The starting design was a nanobody of 120 residues, modeled against a bacterial OB-fold nucleic acid binding protein of the tRNA/helicase type. It sat with its CDR1 and CDR2 loops beside an arginine-rich helix and its CDR3 loop reaching across to neighboring strands and loops. All structures and binding effects described here were computed rather than measured, and may be mistaken.

Target sequence: MRSYSRWLLAAVLWVLASVAWAHHGWSAYDNQNELTLTGTVVSAVFEWPHAEVVIDTGEKQWRVVLAPPSRTRARGLLPEWVTEGATVTVVGYPHRVDEVELRAERIIVGDEAIELR

Starting nanobody: EVQLVESGGGLVQPGGSLRLSCAASGFTISGYDMAWFRQAPGKEREFVAESFDSVNTDYGASVVGRFTMSRDDSKNTVYLQMNSLRAEDTAVYYCAARDKDSFDDDFEYWGQGTLVTVSS

A model of the two together, with the target as the first chain:
Amino acid sequence: MRSYSRWLLAAVLWVLASVAWAHHGWSAYDNQNELTLTGTVVSAVFEWPHAEVVIDTGEKQWRVVLAPPSRTRARGLLPEWVTEGATVTVVGYPHRVDEVELRAERIIVGDEAIELR
Amino acid sequence: EVQLVESGGGLVQPGGSLRLSCAASGFTISGYDMAWFRQAPGKEREFVAESFDSVNTDYGASVVGRFTMSRDDSKNTVYLQMNSLRAEDTAVYYCAARDKDSFDDDFEYWGQGTLVTVSS
Repeated sequence: MRSYSRWLLAAVLWVLASVAWAHHGWSAYDNQNELTLTGTVVSAVFEWPHAEVVIDTGEKQWRVVLAPPSRTRARGLLPEWVTEGATVTVVGYPHRVDEVELRAERIIVGDEAIELR
Repeated sequence: EVQLVESGGGLVQPGGSLRLSCAASGFTISGYDMAWFRQAPGKEREFVAESFDSVNTDYGASVVGRFTMSRDDSKNTVYLQMNSLRAEDTAVYYCAARDKDSFDDDFEYWGQGTLVTVSS
């Protein structure tokens, strides 16, 4: 009975360490599988290392990783455009491990297309 | 050859100020996100500041309100004005650069660092 829980604990520690490292690197995302998602903003955070927006596509909630806050603002995304309830379209690549994470290269709010790359 | 060369580190008393400089060569900083990081002995590298351009700058929570990053693209140089220094600001300070169009979060170029010691 206890050998299964020791194995699971060791596996969890490896997964946590790998996930933390992978969330910050280019190789963490499947660049062969570009997605376009349209959804309603649930929340947004403009804190280093990236601005983030959670959107609800009706099927699931996606955590969308944008550019660093300084780049995101400089490229023209105003934080007030991504408050709760706003409709946005994002174009980007899904994370290889985290099924709800997308790294966006573009976010579209109304007629404004904001390039994040 | 690409280089980032930090200068201006030294010994300063608590409450004091220092101004760090980072001179870039081999590339033009106007095309780059420029950043300052620091690393104290035995600790992980910590984000200090990141500047996309002369207007858009972000700061780490531990330094906001005390440190000011600026850039002078005509001199290919970035600066870090450090005020109200504390013992916990003691670290090697690194300048870093990342292409503004890079999808990758990692910084491509790093300086060798300049040591700041805050001690009475």

Numbering runs sequentially along each chain, without an antibody scheme. The binder's Asp33, Asp58, Asp101 and Asp105 formed salt bridges with the target's Arg71, Arg73, Arg75 and Arg103, respectively. Its framework residues Phe37 and Phe47 lay against the target's Trp48. Each mutant was compared with the parent, the best design up to that point.

When glutamate 50 to phenylalanine and aspartate 58 to glutamine were modeled together in CDR2, the stability of the complex was about unchanged. Phe50 gave up a hydrogen bond to the target's Trp48 but lay against both that ring and Pro68. Gln58 traded the salt bridge with the target's Arg73 for further hydrogen bonding to Ser70. The pose shifted, and gains apparently offset losses. The parent was kept.

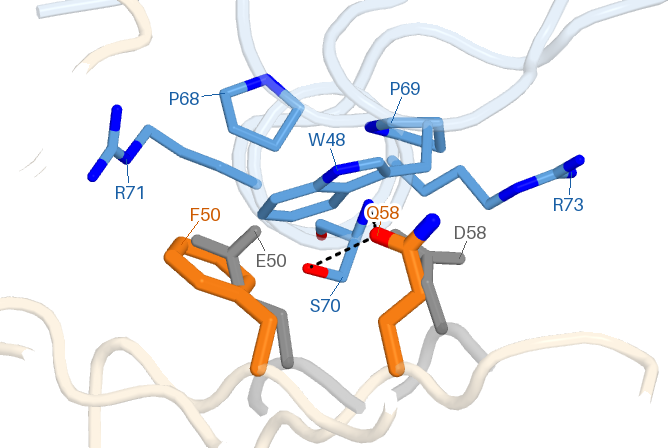
Glutamate 50 to phenylalanine and aspartate 58 to glutamine near the target's Trp48, Pro68, Ser70 and Arg73, with old side chains gray, new ones orange and target residues blue. Each close-up shows one of several predicted models, with close polar atoms joined by dashes; the text follows the consensus of the predictions, so the two can differ.

According to the structural model, phenylalanine 52 to aspartate with threonine 57 to glutamate decreased binding. Asp52 still touched the target's Ser70, Arg71 and Ala74, and Glu57 made a backbone hydrogen bond to Arg73. Neither new acid formed a salt bridge, so the added charge may have cost water contacts without adequate return.

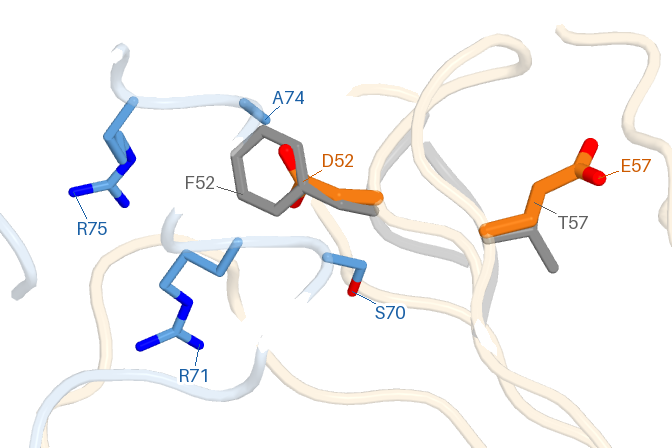
Phenylalanine 52 to aspartate and threonine 57 to glutamate beside the target's Ser70, Arg71, Ala74 and Arg75.

Consider next glycine 31 to serine, in CDR1. It made no real difference to predicted binding. Neither residue touched the target consistently, and the parent stayed.

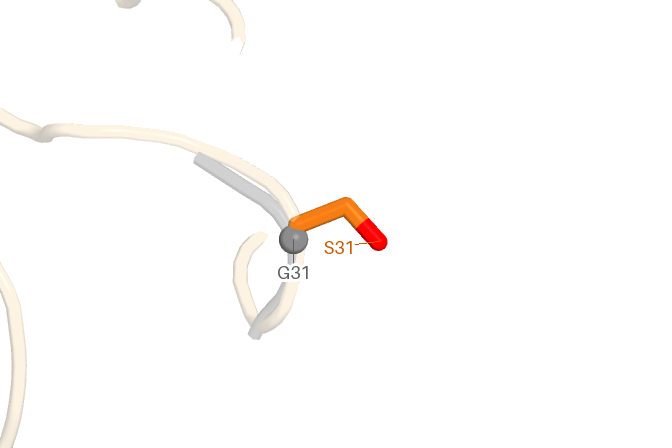
Glycine 31 to serine, with no target residue close enough to draw.

After asparagine 56 to serine and aspartate 58 to tryptophan, predicted binding was far worse than the parent's. Both original residues had rested on the target's helix, with Asp58 pairing with Arg73. The model could not place the mutant reliably. A bulky indole might have crowded the helix, but the two mutations were not separated.

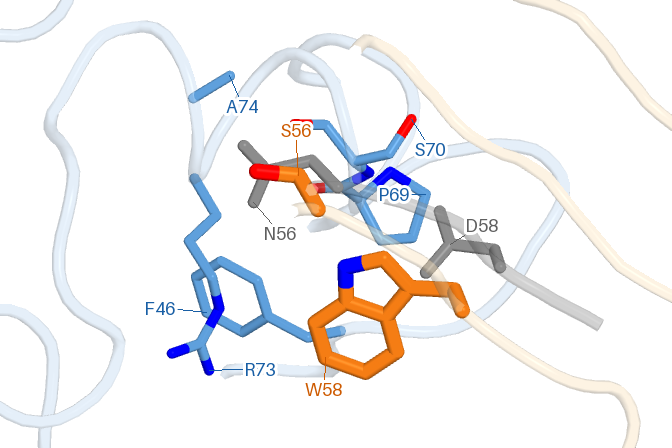
Asparagine 56 to serine and aspartate 58 to tryptophan near the target's Pro69, Ser70, Arg73 and Ala74.

The binder was then changed by arginine 98 to lysine, in CDR3. The predicted result was impaired binding. Lysine kept a positive charge near the target's Arg71, and the binder's Asp101 slipped off Arg117. These small differences did not clearly explain the decline.

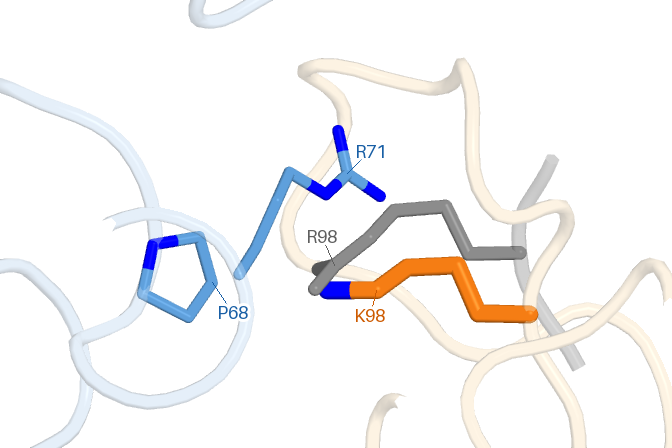
Arginine 98 to lysine near the target's Pro68 and Arg71.

The mutant combining aspartate 58 to asparagine with phenylalanine 103 to methionine was expected to bind less avidly than the parent. Neutral Asn58 lost the salt bridge to the target's Arg73. Phe103 had spread over a target patch including Trp26, Tyr93, Arg103 and Arg117, whereas Met103 reached only Arg117. A flexible chain probably covered this surface less well than a flat ring, though the binder's Asp33 also lost its salt bridge.

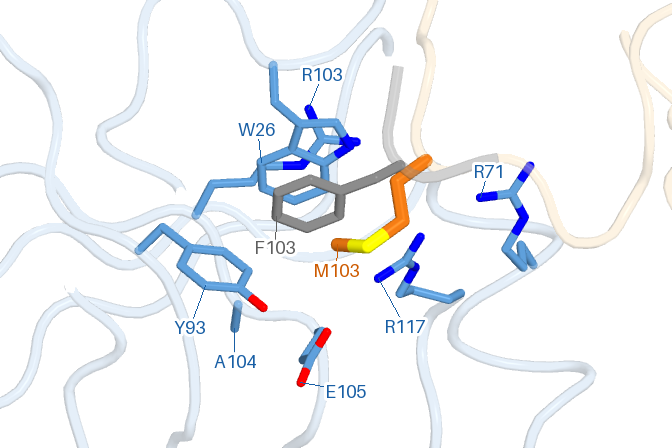
Phenylalanine 103 to methionine among the target's Trp26, Tyr93, Arg103 and Arg117.

When phenylalanine 52 to glycine was modeled, the complex was essentially unaffected. The ring's packing against the target's helix gave way to a backbone hydrogen bond with Ser70. The binder's Asp33, Asp53 and Asn56 gained helix contacts, suggesting that neighbors could compensate for the missing ring. The parent was retained.

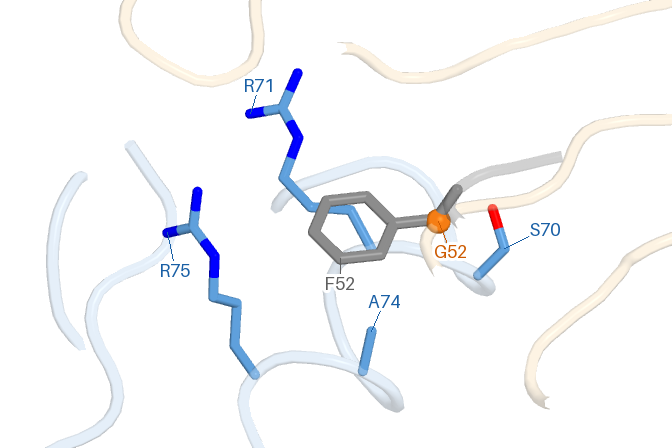
Phenylalanine 52 to glycine beside the target's Ser70, Arg71 and Ala74.

In the structural model, phenylalanine 52 to leucine with aspartate 105 to alanine sharply decreased binding. Asp105 had engaged the target's His24, His50 and Arg103, and alanine has no polar side chain to offer them. With no dependable pose for the mutant, however, the cause remained uncertain.

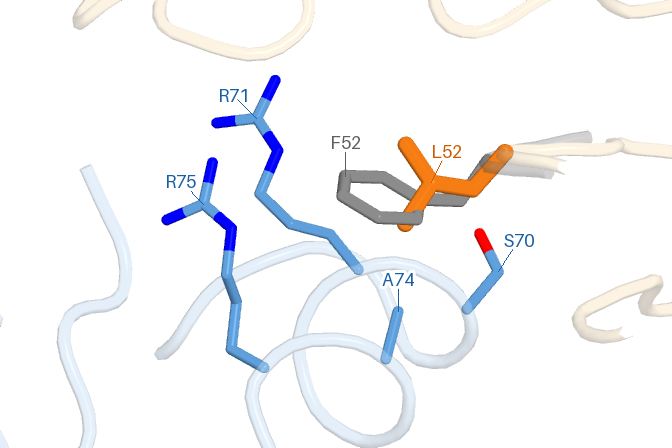
Phenylalanine 52 to leucine beside the target's Ser70, Arg71 and Ala74.

Take now aspartate 33 to isoleucine with serine 102 to threonine. The pair hurt predicted binding. Thr102 preserved a backbone hydrogen bond to the target's Arg71, but Ile33 only grazed that arginine. Loss of the salt bridge was the likelier cause, since a hydrocarbon side chain cannot balance a charge.

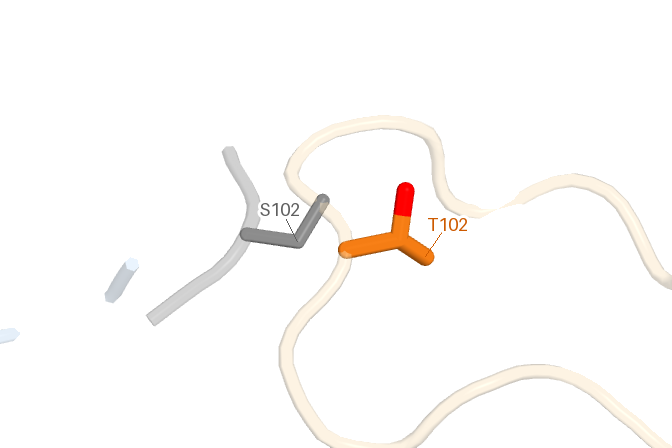
Serine 102 to threonine, with no target residue close enough to draw.

Following aspartate 58 to asparagine and phenylalanine 103 to histidine, computed binding was weaker than the parent's. His103 made hydrogen bonds with the target's Trp26 and Arg117 but left Tyr93 and Arg103. The smaller, polar ring seemed a poor substitute, although the binder's salt bridges from positions 33 and 58 were again lost as well.

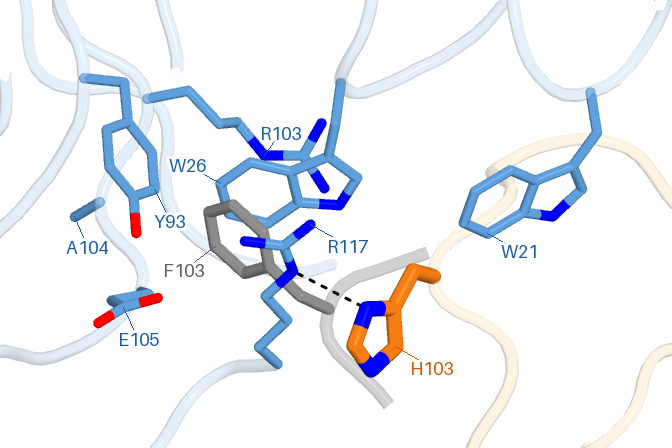
Phenylalanine 103 to histidine among the target's Trp26, Tyr93, Arg103 and Arg117.

The next mutant carried aspartate 53 to phenylalanine and aspartate 101 to arginine. Severe impairment of binding was predicted, and no convincing pose emerged. Asp53 had only brushed the target's Ala74, but Asp101 had sat by Arg75 and Arg117, where a positive side chain would plausibly be repelled.

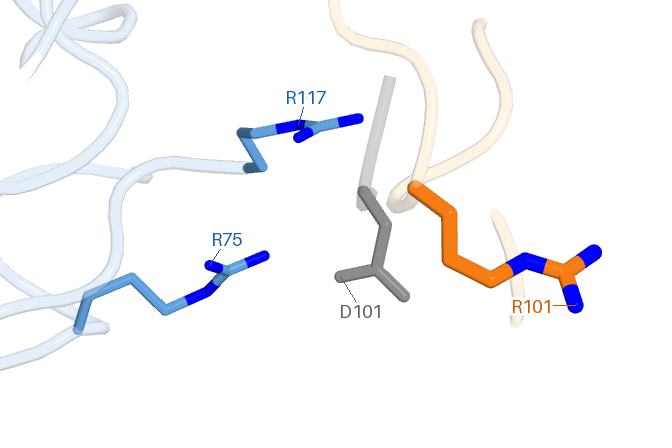
Aspartate 101 to arginine near the target's Arg75 and Arg117.

With aspartate 53 to isoleucine and aspartate 101 to threonine, the binder was expected to hold the target less tightly than the parent did. Ile53 settled against the target's Ala74, but Thr101 lost the Arg75 salt bridge and scarcely reached Arg117. The added nonpolar contact apparently did not repay the removal of acids from a basic site.

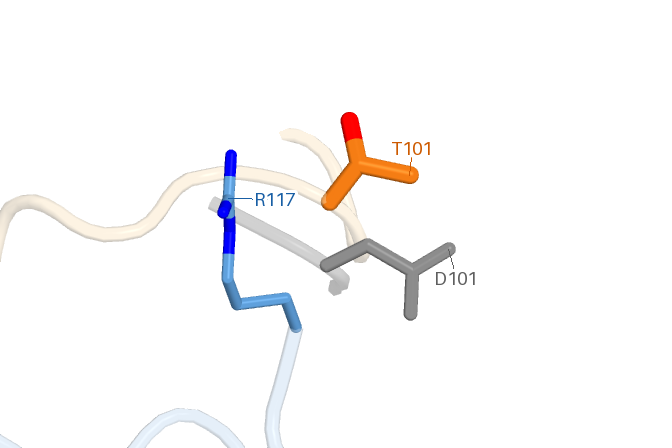
Aspartate 101 to threonine near the target's Arg117, with the old binder laid onto the new pose.

When phenylalanine 52 to leucine and threonine 57 to serine were modeled, the complex was destabilized. Leu52 touched the target's Ser70 and Ala74 but no longer Arg71, while Ser57 gained a backbone hydrogen bond to Arg73. Because glycine had been tolerated at position 52, losing the ring was not a sufficient explanation. Leucine's branched shape or the change at 57 may have mattered.

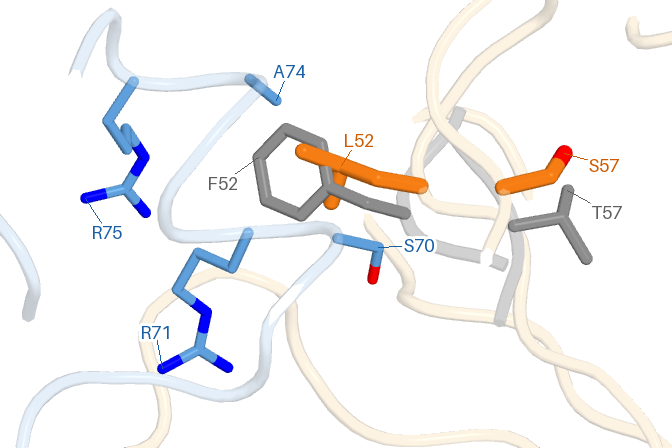
Phenylalanine 52 to leucine and threonine 57 to serine beside the target's Ser70, Arg71 and Ala74.

According to the model, aspartate 105 to serine increased binding, and this mutant became the parent. Ser105 gave up the contacts with the target's His24, His50 and Arg103 and made no lasting ones of its own. Elsewhere, the binder's Asn56 gained packing against Arg73, while its Asp101 lost the Arg75 salt bridge. The contacts did not account for the improvement.

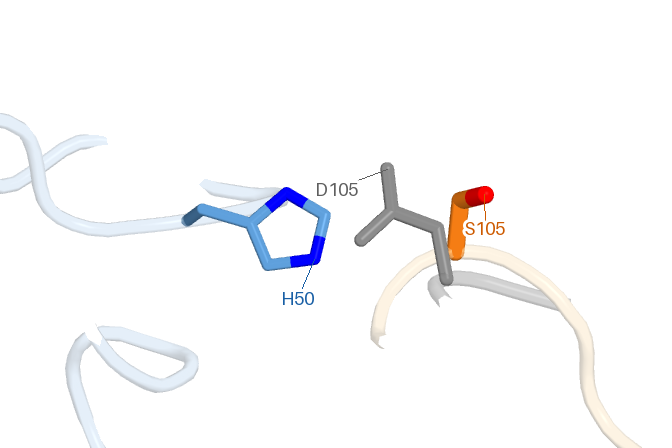
Aspartate 105 to serine near the target's His50, with the old binder laid onto the new pose.

Consider arginine 98 to alanine together with serine 102 to aspartate. These mutations greatly hurt predicted binding. Ala98 removed a positive charge from beside the target's Arg71, yet Asp102 hardly touched that arginine. The pose shifted, the binder's Asp33 lost Arg71, and its Glu50 lost Trp48. Since lysine had also fared worse at position 98, the arginine may have supported the loop's shape.

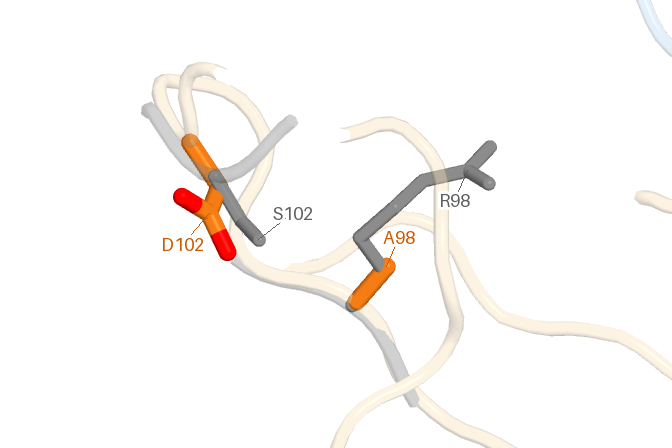
Arginine 98 to alanine and serine 102 to aspartate, with the old binder laid onto the new pose and no target residue close enough to draw.

After asparagine 56 to histidine and threonine 57 to proline, predicted binding was better than the parent's, and both mutations were carried forward. His56 kept the packing against the target's Arg73 and Ala74 and added a backbone hydrogen bond to Ser70. Pro57 lost a backbone hydrogen bond to Arg73, but the binder's Phe52 and Asp53 gained helix contacts. Proline may have stiffened CDR2 in a useful shape, although neither mutation was tested alone.

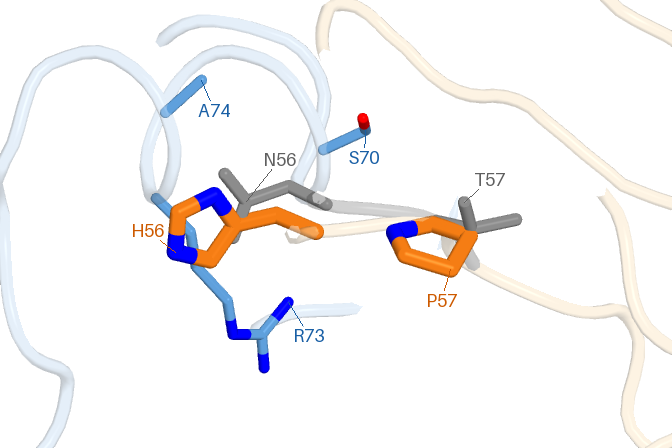
Asparagine 56 to histidine and threonine 57 to proline beside the target's Ser70, Arg73 and Ala74.

This parent was altered by aspartate 33 to glutamate and phenylalanine 103 to methionine. The computed consequence was weaker binding. Glu33 retained the salt bridge to the target's Arg71. Met103 lay against Trp26 and Arg117 instead of the target's Arg103, and the binder's Lys100 lost its packing on Arg71 and Arg117, suggesting a less favorable seating of CDR3.

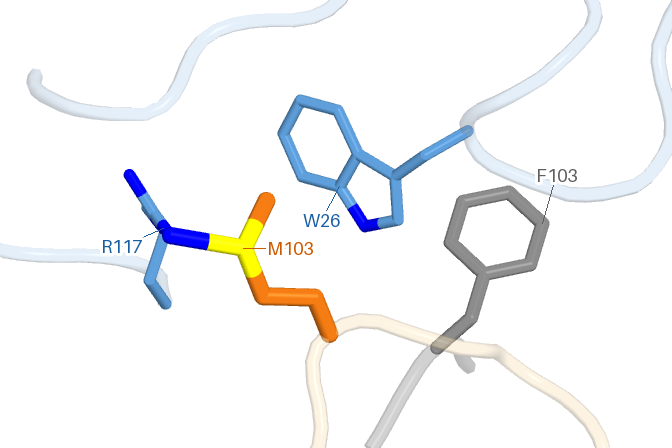
Phenylalanine 103 to methionine near the target's Trp26 and Arg117, with the old binder laid onto the new pose.

The mutant with serine 102 to phenylalanine and serine 105 to aspartate was expected to bind more avidly than the parent, and replaced it. Restored Asp105 formed a salt bridge with the target's Arg103 and touched Pro49, while the binder's Asp104 met Gly25. Phe102 lost a backbone hydrogen bond to the target's Arg103 and found no steady partner, so any contribution was probably indirect. Since removing Asp105 had earlier helped, its value appeared to depend on the surrounding sequence.

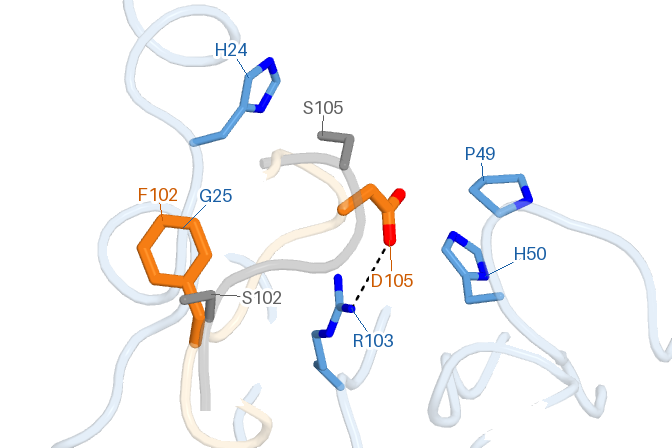
Serine 102 to phenylalanine and serine 105 to aspartate near the target's Gly25, Pro49, His50 and Arg103.

When glycine 31 to serine was modeled in this background, the stability of the complex was much the same. Position 31 again made no persistent contact, and although the binder's Phe103 left the target's Trp26, the mutant was level with the parent, which was kept.

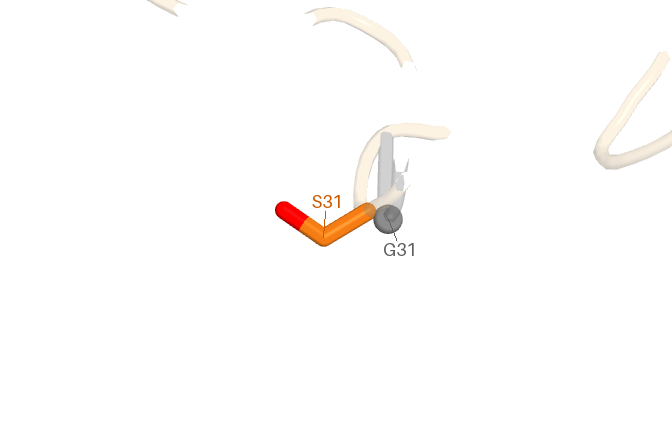
Glycine 31 to serine, with no target residue near enough to show.

The best design overall thus differed from the start by asparagine 56 to histidine, threonine 57 to proline and serine 102 to phenylalanine, with position 105 back at aspartate. It was predicted to bind far better than the start, through a confidently modeled interface.

Final nanobody: EVQLVESGGGLVQPGGSLRLSCAASGFTISGYDMAWFRQAPGKEREFVAESFDSVHPDYGASVVGRFTMSRDDSKNTVYLQMNSLRAEDTAVYYCAARDKDFFDDDFEYWGQGTLVTVSS

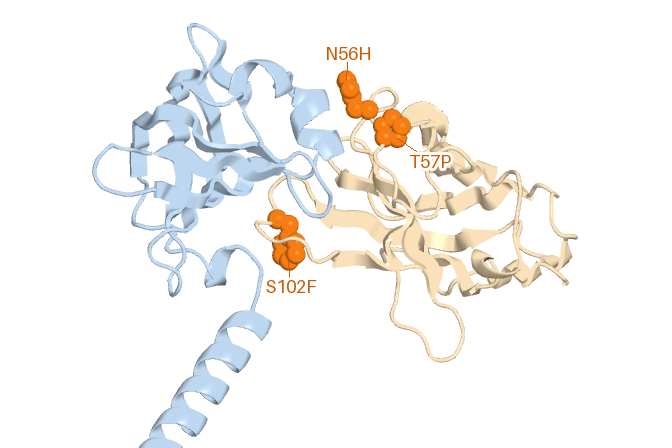
The whole final complex, with the target pale blue, the binder pale orange and side chains that differ from the start as orange spheres.

The predictions favored a binder that met this target's arginines with well-placed acids: Asp33 for Arg71, Asp101 for Arg117 and, depending on context, Asp105 for Arg103. They also favored nonpolar rings, with the binder's Phe103 over the target's Trp26, Tyr93, Arg103 and Arg117, and its Phe37 and Phe47 against Trp48, which also formed a hydrogen bond with its Glu50. Along the target's helix, the preferred CDR2 combined His56 and Pro57 with Phe52, though that ring had proved dispensable in the starting design. In CDR3, Arg98 was best retained despite its charge, and Phe102 accompanied a gain without steady contact. Changes to avoid, mostly judged from paired mutations, included removing the acid at binder position 33 or 101, placing tryptophan at 58, adding unpaired acids to CDR2, and replacing Phe103 with a flexible or polar side chain.